# Changing a nanobody against a Ferrovibrio PAS domain-containing protein

The target is a PAS domain-containing protein from Ferrovibrio, possibly just one domain of it.

Target sequence: MQAYLEKAGVVDAFACEATMAPPGCWPDLQEPRFLHVLRHWAERRQSVDGKPGVRTPRSAIDPGAIRNCLPNVWIYQYLPDEDDFVCTLSGEGVNQAWGQSLIGKRVSSIMPAAIRDRVLLLYRSMLMMPAVQFSQRRILPNDGVTQSADRLIVPLSRDDGSPYGIFGVTIYHLGKQITFGDPRDIQGNVTFYDCNTLPQTLP

Starting nanobody: QVQLVESGGGLVQAGGSLRLSCAASGFDSRLALTAWYRQAPGKEREWVAAIVEEFKITKYADSVKGRFTISRDNAKNTVYLQMNSLKPEDTAVYYCYVNYKGEYWGQGTQVTVSA

Folding the sequences together gives this model.
């Protein structure tokens, strides 16, 4: 089963099927910045009856504790009245990848129309289930230099436990692979981790 | 305009099966988070199962895992909840929930499981 590129860039990130991880598992993360952010999020989950909850309050995210990750992090706040997300935090590496400062921008304003509904669905799903998401994507179109991105996304709550938004880390890799046999053989791995079944222990 | 039509509830003996349907109109339910919730008398509404068909994601509450299966028929734009090995504790009003550019709830369908 292969995902197909219909348009460049972000469309590939959402073209393949996703997998739900078995219950009781953390993502197996090798990149230290992913692990650092996941651990930070996990240790600050809102306590419910003496046990970790399913989301971490936005107010509990401490930039000082994740300083090494800040160029790669971003936060989108959900706007229920608009059915949209607004960027409230965006590291310079993320801004450079998008060619603009993202703070204050809506997902609907920066995403191409062709993928906007899928991106909004992905973000709402992660927030509302809620789930941790880890993805590894390679984009190898016939347009020359290939870019790939690995991404971790975790859900955030308001202080009262209601859904707030999503907190992501994106690590960009400049790929020099110009060809595969068939360009439509591009693949990505997307895994969702049900926050209701995450371990009480830290990753 | 989003509309949800639930069906398939009824009375069944313990150990039996039912299949609930949530027929959607006004949008493509592949592009939505669709879920079933239930509410027993005197209890708060609780989540049962969810599907995001576009990403092939399904999720189940521990109390129903292995007995209930959520699925979608693309041709009919309908989401199903297949409920097997029913127990008296499954007795509740079951609600279809859709998150697609807003939140929408069905009117509910009664499921009653007799001992």
């Amino acid at each position: 089963m292969q995902a197909y590129l219909e348009k460049a860039g972000v469309v590939d990130a959402f073209a393949c099927e996703a997998t739900m991880a078995p219950p009781g598992c953390w993502p197996d993360l090798q990149e230290p910045r992913f692990l650092h952010v996941l651990r930070h999020w996990a240790e600050r989950r809102q306590s419910v009856d003496g046990k970790p909850g399913v989301r971490t309050p936005r107010s509990a995210i401490d930039p000082g504790a994740i300083r090494n990750c800040l160029p790669n992090v971003w936060i989108y706040q959900y706007l229920p009245d608009e059915d949209d997300f607004v960027c409230t935090l965006s590291g310079e590496g993320v801004n450079q990848a998008w060619g603009q400062s993202l703070i204050g921008k809506r997902v609907s304003s920066i995403m191409p129309a062709a993928i906007r509904d899928r991106v909004l669905l992905l973000y709402r799903s992660m927030l509302m289930m809620p789930a941790v998401q880890f993805s590894q994507r390679r984009i190898l179109p016939n347009d020359g230099v290939t870019q790939s991105a690995d991404r971790l996304i975790v859900p955030l709550s308001r202080d009262d436990g209601s859904p707030y938004g999503i907190f992501g880390v994106t690590i960009y890799h400049l790929g020099k692979q110009i060809t595969f046999g068939d360009p439509r053989d591009i693949q990505g791995n997307v895994t969702f981790y049900d926050c209701n079944t995450l371990p009480q222990t830290l990753p | 305009q989003v509309q949800l039509v639930e069906s398939g509830g009824g009375l069944v003996q313990a150990g039996g099966s039912l299949r609930l349907s949530c027929a959607a109109s006004g949008f493509d339910s592949r592009l939505a988070l669709t879920a079933w919730y239930r509410q027993a008398p005197g209890k708060e509404r609780e989540w049962v199962a969810a599907i995001v068909e576009e990403f092939k994601i399904t999720k189940y509450a521990d109390s129903v895992k292995g007995r209930f299966t959520i699925s979608r028929d693309n041709a009919k734009n309908t989401v199903y909840l297949q409920m097997n090995s029913l127990k008296p504790e499954d007795t509740a009003v079951y609600y279809c929930y859709v998150n697609y550019k807003g939140e929408y709830w069905g009117q509910g369908t009664q499921v009653t499981v007799s001992a």

The site combines a helical stretch, target Asp117 to Met129, with nearby strands bearing Ala18 to Met20, Asp83, Phe192 and Asp194. Numbering is sequential along each chain, not by an antibody scheme.

All structures and outcomes here are computed, not measured. Each step changes the nanobody and is compared with the working design, the best so far.

## p.Tyr100Ile and p.Gly102Pro

Do these changes make the binder less effective? Yes, far less, by prediction. In CDR3, Tyr100 only grazes target Arg124 and Gly102 has no steady contact, yet the variant has no reliable pose. Proline may restrict the loop's backbone, though either change could be responsible.

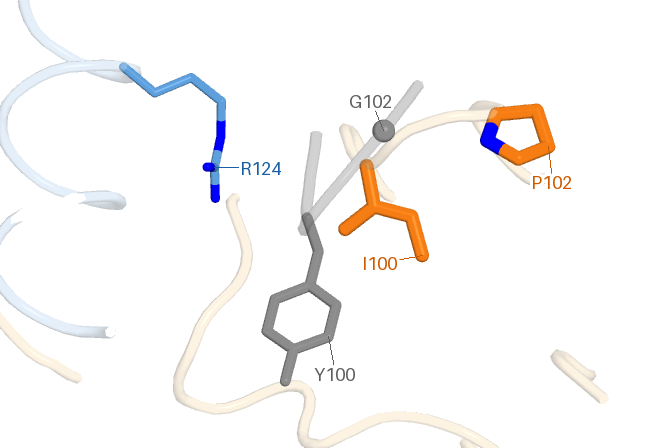
Changes p.Tyr100Ile and p.Gly102Pro near target Arg124, with old side chains gray, new ones orange and target residues blue. In every panel, a dashed line is a polar contact in that particular model; the description keeps to bonds found in a majority of the models.

## p.Leu31Met and p.Leu33Met

Can this variant out-bind the working design? Yes, it is predicted to. Both CDR1 leucines hardly reach the helix, whereas Met31 lies against target Asp117, Arg118 and Leu121, and Met33 against Ser125 and Met128. Methionine's longer, flexible chain probably bridges the gap. Both changes are kept.

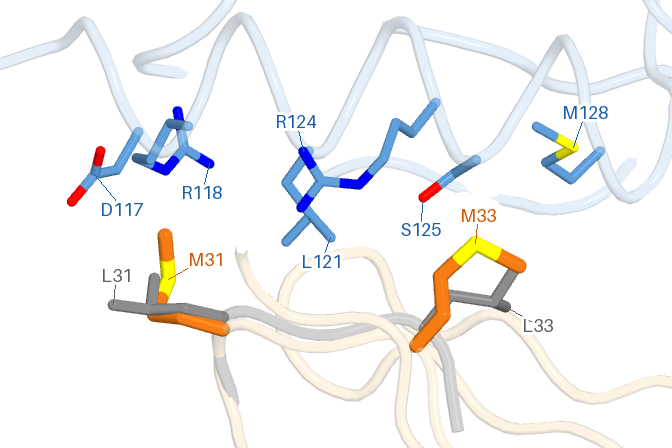
Changes p.Leu31Met and p.Leu33Met beside target Asp117, Arg118, Leu121, Ser125 and Met128.

## p.Val52Ile and p.Tyr100Lys

After these changes, how well does the nanobody bind? Better than before, the model suggests. Ile52 in CDR2 retains valine's contact with target Leu121. Where tyrosine only brushed target Asp83, Lys100 forms a salt bridge. That may outweigh its closeness to the target's positive Arg124 and the loss of binder Lys101's bridge to Asp117. Both changes carry forward.

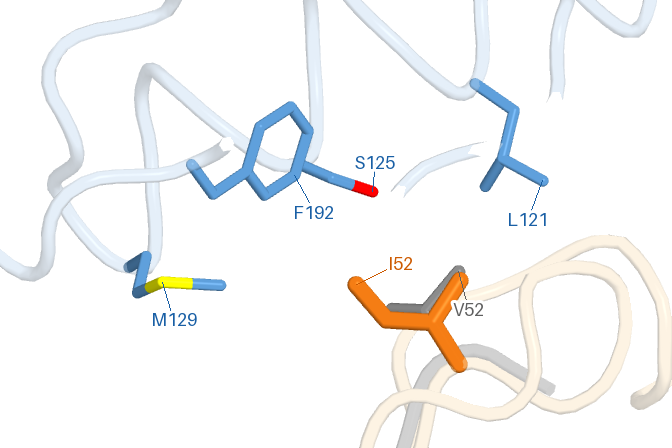
Change p.Val52Ile among target Leu121, Ser125, Met129 and Phe192.

## p.Arg30Lys and p.Lys59Glu

Is this a gain-of-binding variant? No, it is predicted to lose heavily, with no dependable pose. Arg30 in CDR1 scarcely meets target Leu121, but Lys59 in CDR2 hydrogen-bonds to the backbone of target Met129 and forms a salt bridge with Asp194. Glutamate would probably repel that aspartate.

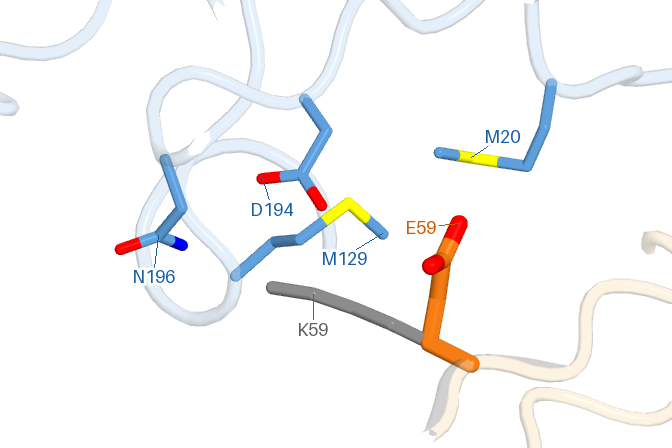
Change p.Lys59Glu, laid onto the earlier pose, near target Met129 and Asp194.

## p.Ser29Thr and p.Lys59Asn

What is the predicted consequence for binding? Improvement. Binder position 29 has no steady contact before or after. Asn59 gives up lysine's salt bridge and Met129 contacts, but hydrogen-bonds to target Asp194 and rests against Met20, while binder Ile57 gains Thr19. A shorter, neutral side chain may fit these strands better. Both changes join the working design.

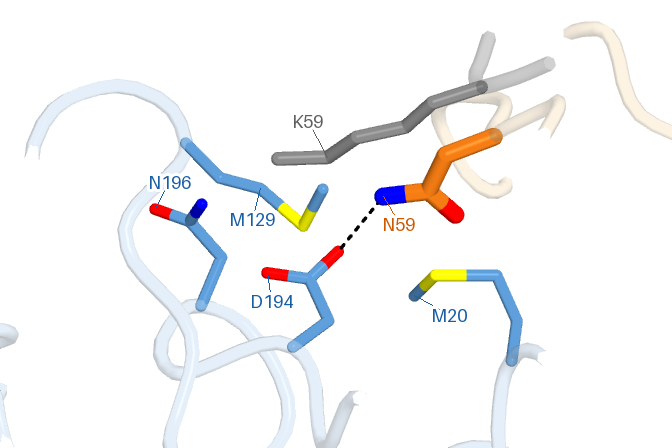
Change p.Lys59Asn beside target Met20, Met129 and Asp194.

## p.Phe55Ile and p.Lys100Glu

How is binding affected by these changes? Very negatively in the prediction, which finds no reliable pose. They remove a CDR2 ring nestled against target Ala18, Arg118, Leu121 and Leu122, and turn Asp83's positive partner negative. Either could be costly.

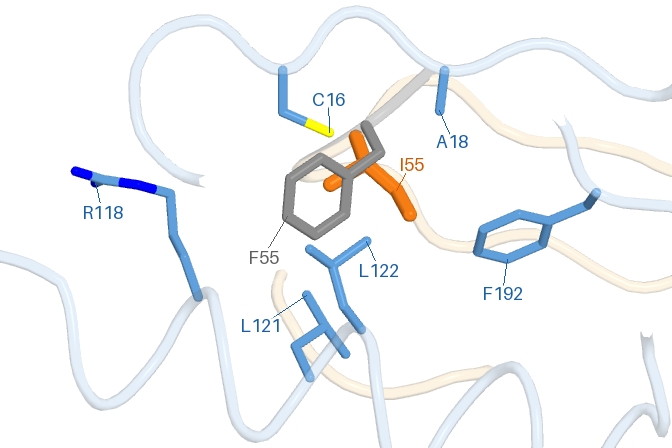
Change p.Phe55Ile, laid onto the earlier pose, among target Ala18, Arg118, Leu121 and Leu122.

## p.Met33Leu and p.Ile52Val

Do these reversions make the binder less effective? Yes, much less, according to the model. Leu33 keeps target Met128 but loses Ser125 and Met129, and Val52 keeps Leu121 but loses Ser125. Binder Lys100's salt bridge also disappears. The longer side chains seem to cover the helix better.

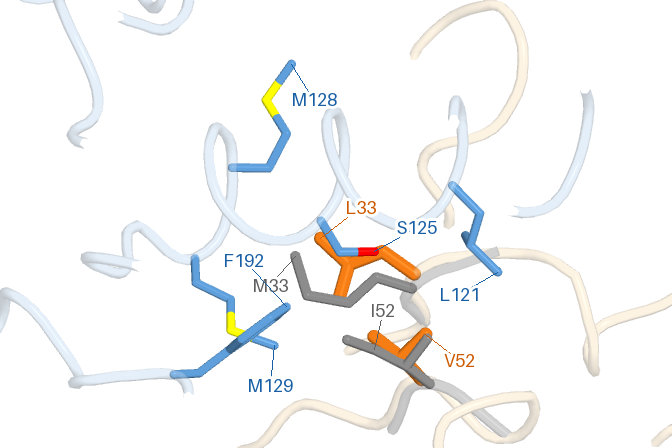
Changes p.Met33Leu and p.Ile52Val against target Leu121, Ser125, Met128 and Met129.

## p.Ala32Asn and p.Asn99Ile

Can this variant out-bind the working design? No, it is predicted to fall far short. Alanine only skims target Leu121, while Asn32 hydrogen-bonds to Arg124. Ile99 in CDR3 adds Arg124 to asparagine's contact with Met128. Binder Lys101 loses its contact with Asp83, but the contacts alone hardly explain so large a drop.

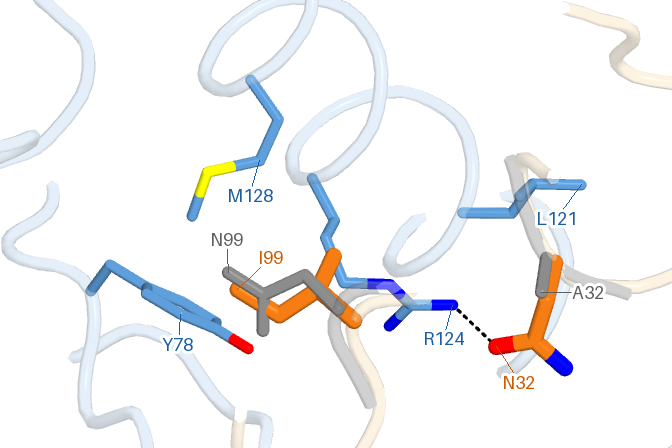
Changes p.Ala32Asn and p.Asn99Ile near target Leu121, Arg124 and Met128.

## p.Arg30Tyr and p.Ile52Trp

After these changes, how well does the nanobody bind? Probably far less well, and no trustworthy pose is predicted. Arg30 has little contact to lose, but Ile52 sits against target Leu121 and Ser125, where tryptophan may be too bulky.

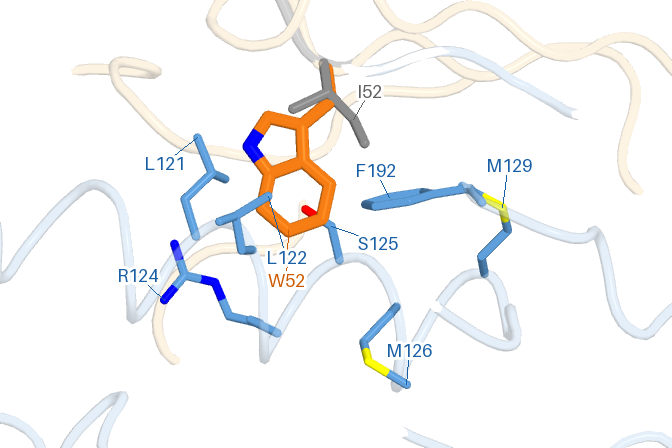
Change p.Ile52Trp, laid onto the earlier pose, among target Leu121, Ser125 and Met129.

## p.Ala32Gly and p.Ile57Leu

Is this a gain-of-binding variant? No, a large loss is predicted. Gly32, like alanine, only grazes target Leu121. Leu57 in CDR2 keeps Ala18 and Met20 but trades Thr19 for Phe192. Binder Met33 loses Ser125 and Met129, and Lys100 its salt bridge. Altered branching or a looser backbone may shift the whole fit.

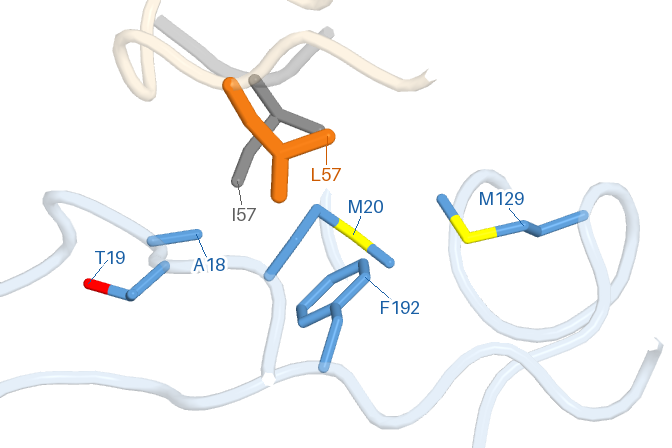
Change p.Ile57Leu against target Ala18, Thr19, Met20 and Phe192.

## p.Phe55Ile and p.Asn99Met

What is the predicted consequence for binding? Decline, and a steep one. Met99 touches target Met128, as asparagine does. Ile55 gains Phe192 and a backbone hydrogen bond to Ala18 but leaves Arg118 and Leu121, and binder Glu54 loses its salt bridge with Arg118. New backbone bonds apparently cannot replace that hold on the helix.

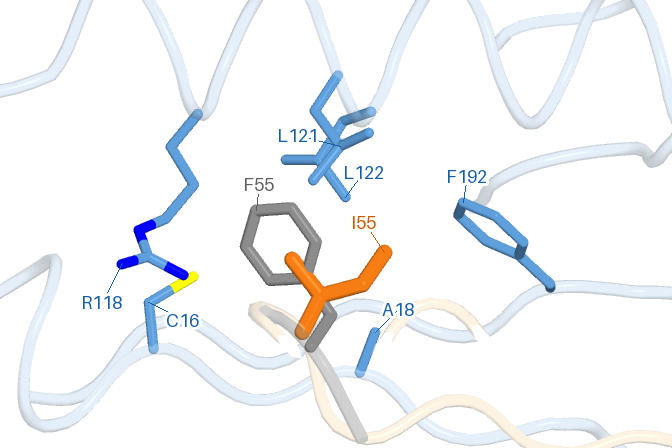
Change p.Phe55Ile among target Ala18, Arg118, Leu121, Leu122 and Phe192.

## p.Phe55Glu and p.Asn59Arg

How is binding affected by these changes? Very negatively, the model indicates, with no credible pose. Glu55 would put a charge against target Leu121 and Leu122 in place of a nonpolar ring. Arginine could pair with target Asp194 but may crowd the spot asparagine occupies beside Met20.

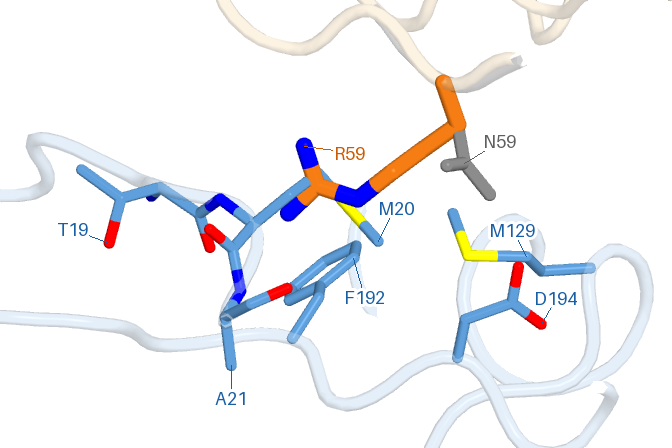
Change p.Asn59Arg, laid onto the earlier pose, near target Met20, Met129 and Asp194.

## p.Met31Leu and p.Asn99Phe

Do these changes make the binder less effective? Yes, less effective, by prediction. Leu31 gains a backbone hydrogen bond to target Arg124 but loses methionine's contacts with Asp117, Arg118 and Leu121. Phe99 adds target Tyr78 and Arg124 to Met128, which seemingly does not compensate.

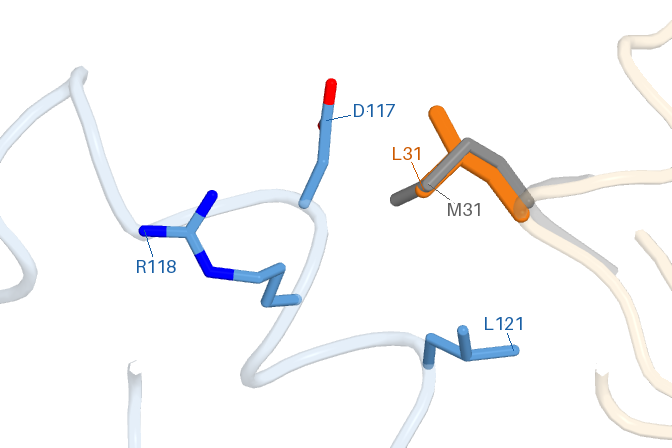
Change p.Met31Leu beside target Asp117, Arg118 and Leu121.

## p.Phe55Leu and p.Asn59Lys

Can this variant out-bind the working design? No, it falls well short in the prediction. Leu55 trades target Arg118 for Phe192, and Lys59 restores the Asp194 salt bridge while swapping Met20 for Met129. Binder Glu54 again loses its bridge to Arg118, and Ile57 loses Thr19. Phenylalanine may help hold its neighbor Glu54 in place.

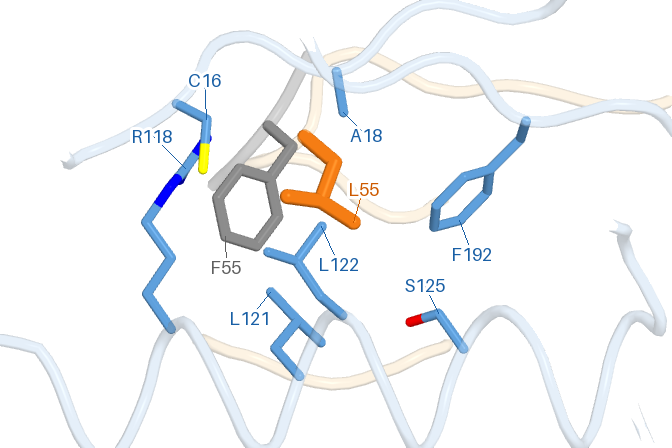
Change p.Phe55Leu among target Ala18, Arg118, Leu121, Leu122 and Phe192.

## p.Lys56Trp and p.Lys101Asn

After these changes, how well does the nanobody bind? Much less well, the model suggests, with no reliable pose. Lys56 in CDR2 has no steady contact, while Lys101 in CDR3 lies against target Asp83. Losing a positive charge beside this acidic patch may matter, though the tryptophan could also be responsible.

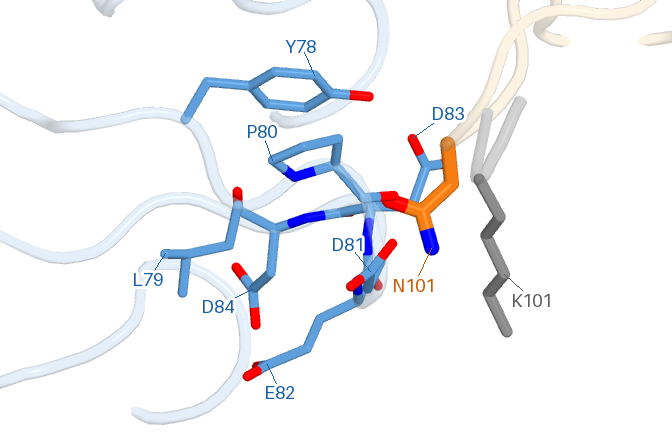
Change p.Lys101Asn, laid onto the earlier pose, near target Asp81, Glu82 and Asp83.

## What this target wants from a binder

The best design carries p.Ser29Thr, p.Leu31Met, p.Leu33Met, p.Val52Ile, p.Lys59Asn and p.Tyr100Lys. It is predicted to bind far better than the start, with a confidently modelled interface.

Final nanobody: QVQLVESGGGLVQAGGSLRLSCAASGFDTRMAMTAWYRQAPGKEREWVAAIIEEFKITNYADSVKGRFTISRDNAKNTVYLQMNSLKPEDTAVYYCYVNKKGEYWGQGTQVTVSA

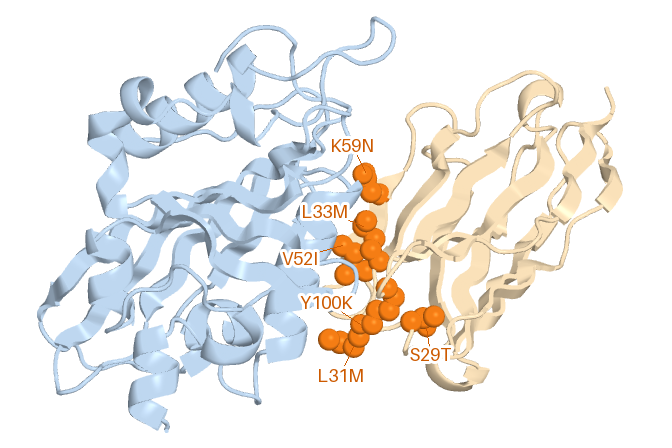
The final complex, with the target pale blue, the binder pale orange and side chains that differ from the start as orange spheres.

Because changes come in pairs, each position's role is an inference. Along the target helix, the predictions favor long, flexible methionines at binder positions 31 and 33, a medium-sized isoleucine at 52 and an aromatic ring at 55, with Glu54 paired to target Arg118. On the strands, they favor binder Ile57 across target Ala18 to Met20, a short hydrogen-bond donor at 59 facing Asp194, and lysines at 100 and 101 beside Asp83.

They disfavor acids facing those aspartates, great bulk at 52, a smaller or charged replacement for Phe55, and hydrophobic replacements for Asn99, even ones that add contacts.